Student: What surface does this minibinder cover on its target, the bacterial osmotically inducible protein OsmC? Here are the sequences.

Target: MNLTGISTWKGSWKKGNGTLSTQTRILEAVPVSYSSRFEHAPGAIPEELLAAAHAACYNQALANIAGQNQLETTSINTTVNLDLGFDDAGRPEIKSIHFNVEAAIPGASEQQFQTFAEGARVGCAISKIIKLPTTINARLLPG

Starting binder: DQEVYDAYYGRFERAYGGMSTAEAKRAFNANRAKIQALQAKPRLSDAERMELRIREALQTYLFRLAMRLLYQ

Predicted complex (target, then binder):
């Protein structure tokens, strides 16, 4: 399967603007600019799209792992925090990734859940291309 | 957390907005350590959850400040 992300740019870095789009058109010509990234103007931030994609990938991996063990995830809520810092030259660099996960999986023991959550952290498709350290705080909800 | 960032932006400007690049990066690194300490806890109190939200907003502010100072 070939998947495509599309971006355009016009003008200089600080004064220009651009767009981003996805193959399925779930995003179509969404604005992106220096100002949306660094000055709080409306528009996309490239790193937030990566974080959202990673969270979605994580959730599907967790749901699949639970299903392979005959358990159903009735909810999963995941926040991915990208630790965006600086390299030695002072340029932007993602340093690490933290997952905060809350899930309801009726019938799962705490030990099973933590095993599933760790399996999803390392095993989801996006995690497999990440060479950065990742960490997780995973909470099994009552119920 | 855009809501917290907007609510605290003026306070961040007053406390940090006059920093040099080096000062902003030091403040950024110190705040990163505090965020990581909170993230490592298995459970957070309501006060700690609010602190984490504010610190994450501050981290965004300090990163943007350092970038603006670097690329003036």
């Amino acid at each position: 399967m070939n998947l495509t992300g599309i971006s355009t740019w016009k003008g200089s870095w600080k004064k220009g603007n651009g767009t981003l789009s996805t193959q399925t058109r779930i995003l179509e010509a969404v604005p992106v600019s220096y100002s949306s990234r660094f000055e709080h103007a409306p528009g996309a931030i490239p790193e937030e799209l990566l974080a959202a994609a990673h969270a979605a990938c994580y959730n599907q991996a967790l749901a699949n792992i639970a299903g392979q063990n005959q358990l159903e995830t009735t909810s999963i809520n995941t926040t991915v925090n990208l630790d965006l810092g600086f390299d030695d030259a002072g340029r932007p660099e993602i340093k690490s990734i933290h997952f905060n996960v809350e899930a309801a999986i009726p019938g799962a023991s705490e030990q099973q859940f933590q095993t599933f959550a760790e399996g999803a952290r390392v095993g989801c498709a996006i995690s497999k291309i990440i060479k950065l350290p990742t960490t997780i705080n995973a909470r099994l909800l009552p119920g | 957390d855009q809501e917290v960032y907007d609510a605290y932006y003026g306070r961040f400007e007053r406390a940090y907005g006059g920093m040099s690049t080096a000062e902003a990066k030091r403040a950024f690194n110190a705040n990163r350590a505090k965020i990581q300490a909170l993230q490592a806890k298995p459970r957070l109190s309501d006060a700690e959850r609010m602190e984490l939200r504010i610190r994450e907003a501050l981290q965004t502010y300090l990163f943007r400040l350092a970038m603006r100072l670097l690329y003036q």

Tutor: The site spans several strands, a short helix and nearby loops, and mixes aromatic side chains with polar and charged ones. Every structure here is modelled, and every effect on binding comes from a computed interface score rather than a measurement.

Student: Trial 1 makes the binder substitutions R32N/Q39L/F63R. How does it compare with the parent, the best design so far?

Tutor: It is inferior by the score. Helix 2 loses a positive charge and helix 3 trades a ring for one. Neither this variant nor the starting design is placed reliably on the target, so contacts cannot explain the result.

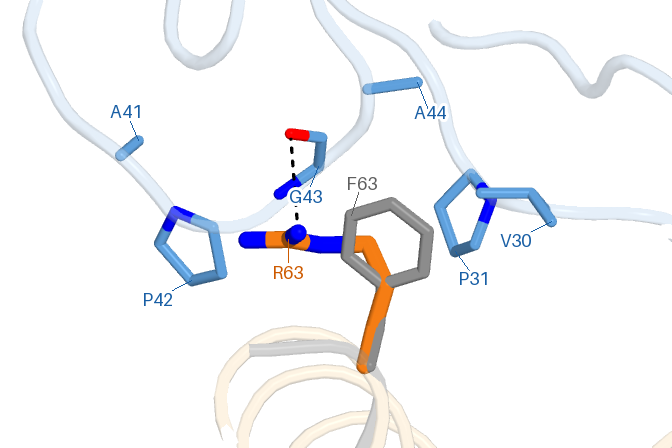
Binder F63R near target V30, P31 and A41 to A44, with the old binder overlaid on the new pose; old side chains are gray, new ones orange and target residues blue. These views use one predicted model apiece and draw its polar contacts as dashes; the text follows the consensus of the predictions, so the two can differ.

Student: What about trial 2, Q39I/F63L/Y71R?

Tutor: Predicted affinity decreases. Helix 3 gives up two aromatic rings, although position 63 stays hydrophobic. The binding mode remains uncertain.

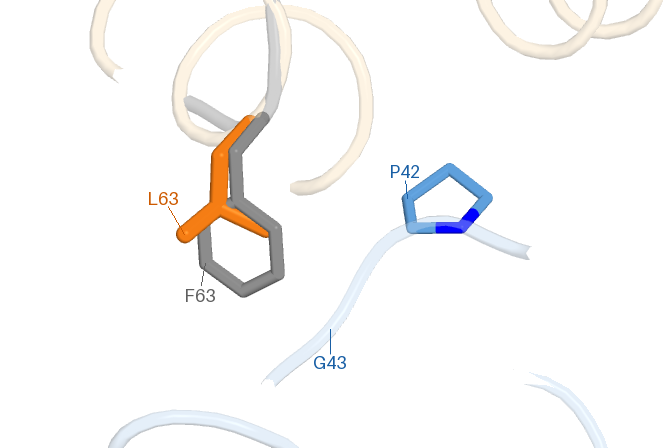
Binder F63L near target P42 and G43, with the old binder overlaid on the new pose.

Student: And Q39R/Y71F in trial 3?

Tutor: The score is essentially level, so the parent stays. Phenylalanine keeps the ring at 71 and drops only the hydroxyl, but there is no dependable pose to interpret.

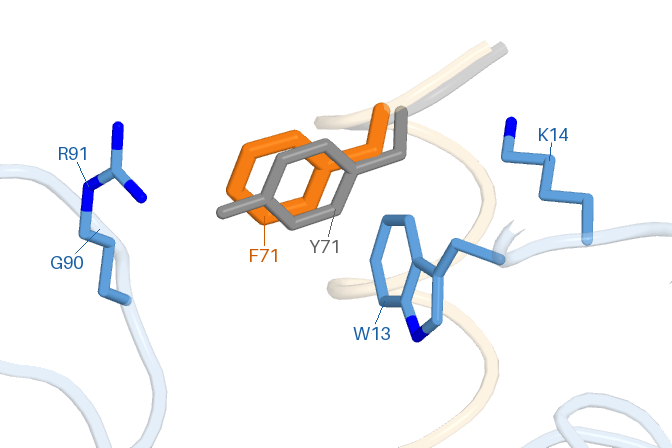
Binder Y71F beside target W13, K14, G90 and R91.

Student: How does trial 4, Q39V/M67L, fare?

Tutor: The calculation disfavors it. Both new side chains are branched and hydrophobic, and what they would touch is unresolved.

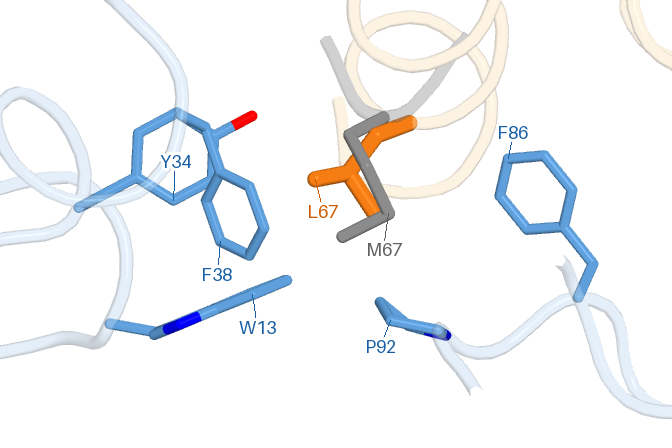
Binder M67L among target W13, Y34, F38, F86 and P92.

Student: Trial 5 is K25W/K41T. What happens?

Tutor: Predicted affinity falls. The binder loses lysines from helix 2 and the following loop and gains a bulky ring, still without a clear placement.

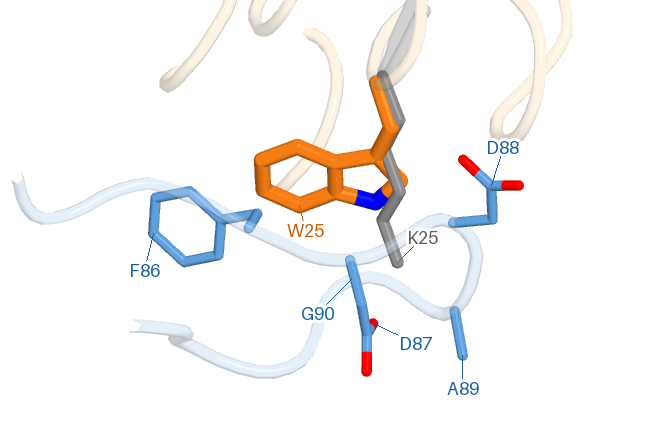
Binder K25W near target F86 to G90, with the old binder overlaid on the new pose.

Student: What does F63R/R64Q do in trial 6?

Tutor: By the score, it is inferior. In effect, a positive charge shifts one place along helix 3 and a ring is lost. The model is too uncertain to say which matters.

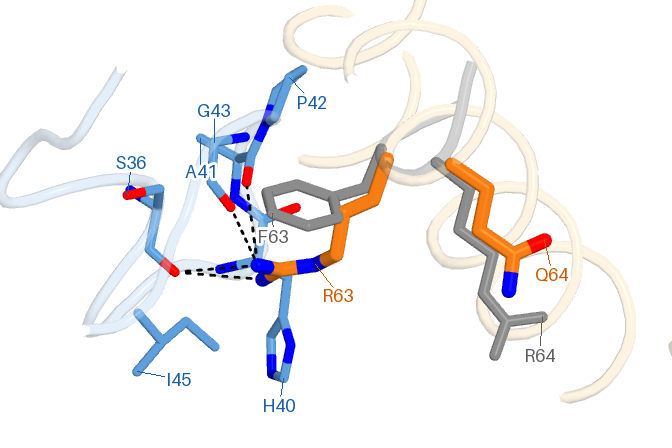
Binder F63R/R64Q near target S36, H40 and I45, with the old binder overlaid on the new pose.

Student: And trial 7, P42S/M67Y?

Tutor: Predicted affinity is about unchanged, and neither substitution is kept. Serine could loosen the binder's loop and tyrosine adds bulk to helix 3, but no trustworthy pose emerges.

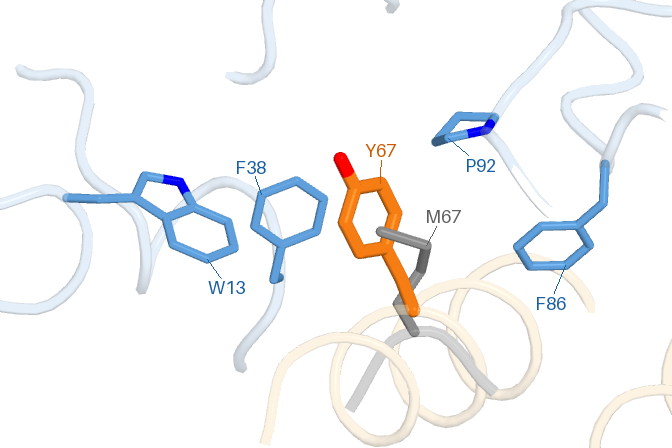
Binder M67Y among target W13, F38, F86 and P92.

Student: What follows from Q39G/F63E in trial 8?

Tutor: It is disfavored by the calculation. Glycine tends to destabilize helices, and glutamate puts a charge in place of a hydrophobic ring. Without reliable contacts, these are only possible reasons.

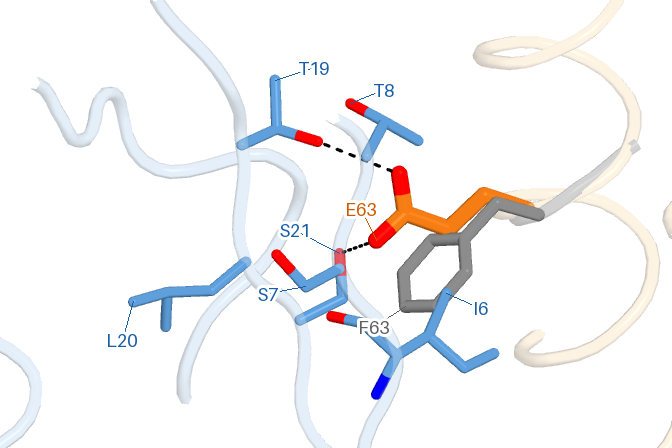
Binder F63E near target I6 to T8 and T19 to S21, with the old binder overlaid on the new pose.

Student: How about trial 9, F63V/R68I?

Tutor: Predicted affinity decreases, so the starting design remains the parent. Valine and isoleucine branch close to the backbone, which may suit helix 3 poorly, but the interface is again undefined.

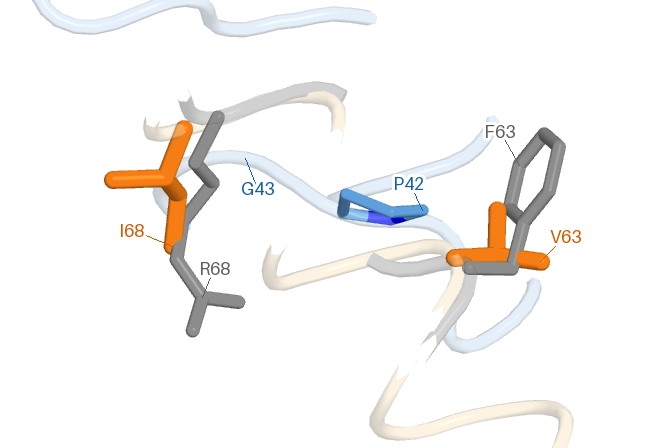
Binder F63V/R68I near target P42 and G43, with the old binder overlaid on the new pose.

Student: Trial 10 is R64E/R68K. What happens?

Tutor: It is superior by the score and becomes the parent. The binder now has a well-defined pose. On helix 3, E64 rests against target F38, E39 and H40, hydrogen bonding to both the backbone and side chain of H40. Binder K68 makes no consistent contact. A carboxylate is a good hydrogen bond acceptor, so E64 is a plausible contributor, but the substitutions are not tested separately.

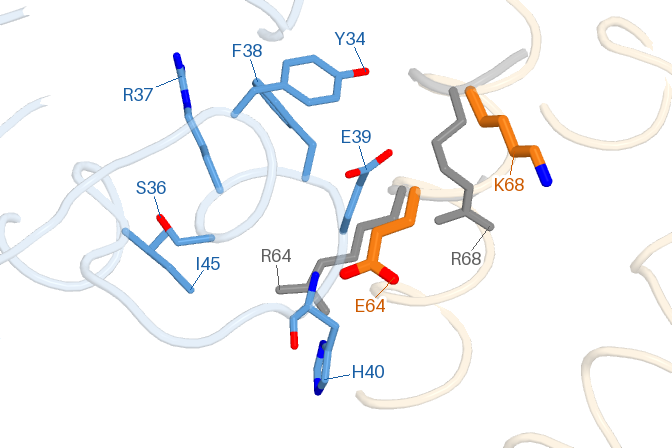
Binder R64E/R68K beside target Y34, S36 to H40 and I45.

Student: What about F63Y/E64R in trial 11?

Tutor: Predicted affinity decreases sharply, and the pose becomes uncertain. In the parent, binder F63 sits in a largely hydrophobic patch formed by target F38, L84, G85, F86 and P92. An added hydroxyl may be costly to bury there. The variant also removes the glutamate that bonds to target H40, so the blame cannot be divided.

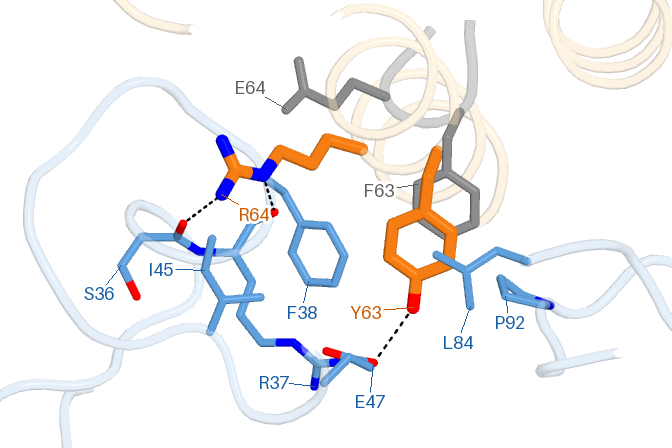
Binder F63Y/E64R near target S36 to F38, I45, E47, L84 and P92.

Student: And trial 12, Q2M/F63H?

Tutor: The calculation strongly disfavors it, and no longer places the binder reliably. Q2, on the parent's helix 1, hydrogen bonds to target H40, a role methionine fills poorly. Histidine keeps a ring at 63, but a smaller, more polar one that probably suits the hydrophobic patch less well.

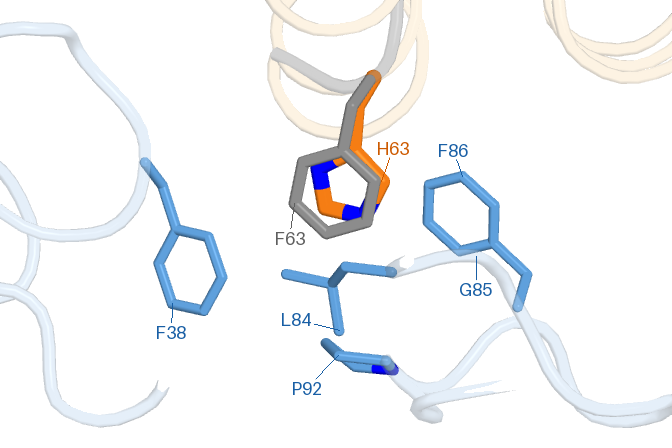
Binder F63H among target F38, L84 to F86 and P92, with the variant overlaid on the parent's pose.

Student: How does R32V/Y71R do in trial 13?

Tutor: It is far inferior by the score, with no settled pose. In the parent, R32 on helix 2 forms a salt bridge with target D83, which valine cannot do. Binder Y71 lies against target W13, hydrogen bonds to the backbone of target G90, and uses its own backbone to bond with target K14. Arginine may be a poor stand-in for that ring.

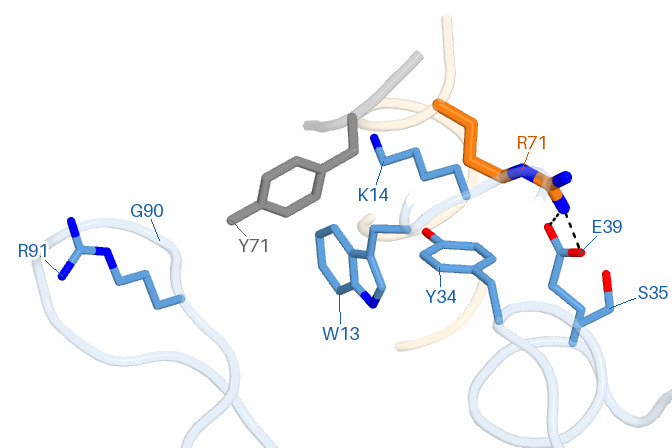
Binder Y71R near target W13, K14, Y34, S35, E39, G90 and R91.

Student: What does trial 14, R32Y/A66W, give?

Tutor: A large decrease in predicted affinity, and another unreliable placement. Tyrosine also lacks the charge to pair with target D83. Binder A66, on helix 3, already touches target F86 in the parent, so there may be no room for tryptophan.

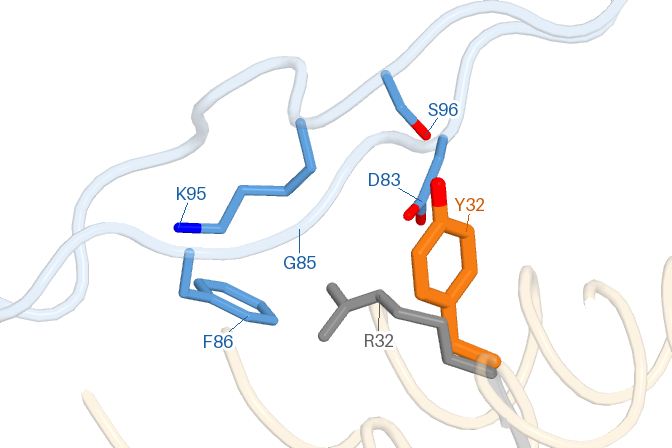
Binder R32Y near target D83, G85, F86, K95 and S96, with the variant overlaid on the parent's pose.

Student: Trial 15 is Q39Y/E64R/M67G. How does it compare?

Tutor: It is strongly favored by the calculation, and all three substitutions pass into the new parent. Binder Y39 lies against target H98 as glutamine did, now offering a broad ring. R64 still touches target F38 and H40, but lacks the glutamate's hydrogen bonds and its contact with E39. Binder M67 nestled among target W13, Y34, F38, F86 and P92, whereas G67 only grazes Y34, F38 and F86.

Elsewhere, binder R32 gains contact with target K95, Q59 gains a hydrogen bond to target D83, and Y71 reaches target F38. Binder F63 loses target P92, and L70 loses target G90. Removing the methionine may let the helices settle differently, though that is an inference and no substitution is isolated. Evidently the model can do without glutamate at 64.

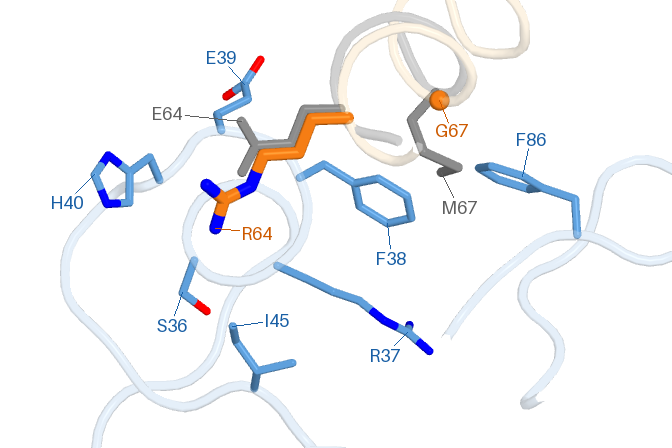
Binder E64R/M67G beside target S36 to H40, I45 and F86.

Student: What about Y39R/E56N/R64A in trial 16?

Tutor: By the score it is far inferior, and its pose is doubtful. Alanine is probably too short to replace R64 against target F38 and H40, and arginine at 39 removes the ring beside target H98. Binder E56, on helix 3, only brushes target N81 in the parent, so it has less contact to lose.

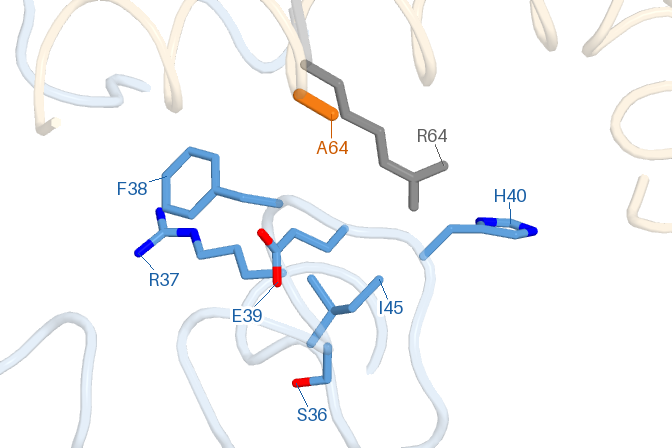
Binder R64A beside target S36 to H40 and I45.

Student: And trial 17, F28L/E56Q?

Tutor: Predicted affinity increases, making this the parent. On helix 2, F28 lay against target G85, while L28 meets target F86, a suitable partner for an aliphatic side chain. Q56 turns a glancing contact with target N81 into a hydrogen bond, perhaps because its amide can both donate and accept. Either change, or both, could account for the gain.

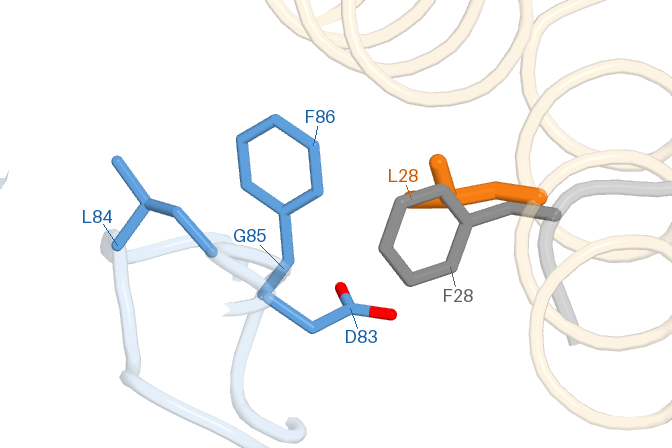
Binder F28L beside target D83, L84, G85 and F86.

Student: What does Q59N/L70F do in trial 18?

Tutor: The calculation disfavors it heavily. Both positions are on helix 3. Asparagine is one carbon shorter than glutamine, and N59 loses the hydrogen bond to target D83, merely skimming D83 and L84. Binder F70 touches target G90, whereas L70 touched F86, and binder Y71 loses F86 too. Binder K68 gains contacts with target F38 and E39, which apparently do not compensate.

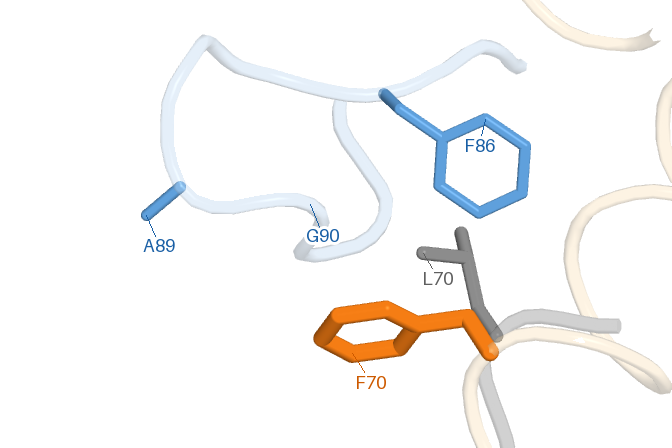
Binder L70F beside target F86, A89 and G90.

Student: Which design ranks highest overall?

Tutor: The one from trial 17, which is far superior to the start by the score and has a confidently modelled interface. It carries F28L/Q39Y/E56Q/M67G/R68K, with position 64 back at arginine.

Its sequence: DQEVYDAYYGRFERAYGGMSTAEAKRALNANRAKIQALYAKPRLSDAERMELRIRQALQTYLFRLAGKLLYQ

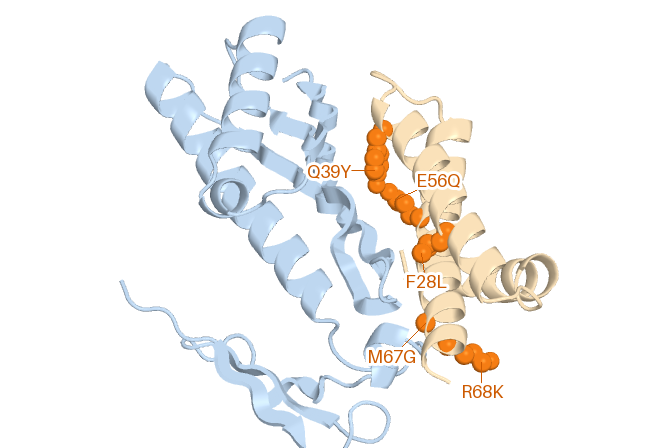
The final complex, with the target pale blue, the binder pale orange and side chains that differ from the start as orange spheres.

Student: So what does this target want from a binder?

Tutor: The predictions favor a hydrophobic center around target F38 and F86. Binder F63 and Y71 touch both rings, with Y71 also reaching target W13 and Y34, while binder L28, A66 and L70 gather around F86. The best design has glycine at 67, so filling that space appears unnecessary.

Around this center, they favor polar side chains of the right charge and reach: binder R32 and Q59 for target D83, Q56 for target N81, and a long side chain at 64 for target F38 and H40. The final R64 also hydrogen bonds to the backbone of target R37. Along the strands, binder Y39 meets target H98, Q36 bonds to target S96, and the backbone of binder K41 and P42 bonds to target N137.

The predictions disfavor every variant that replaces binder F63 or R32, along with those that put arginine at 71, enlarge 66 or 70, shorten 59, or trim 64 to alanine. Because the substitutions always come in groups, these are inferred preferences, best supported for F63.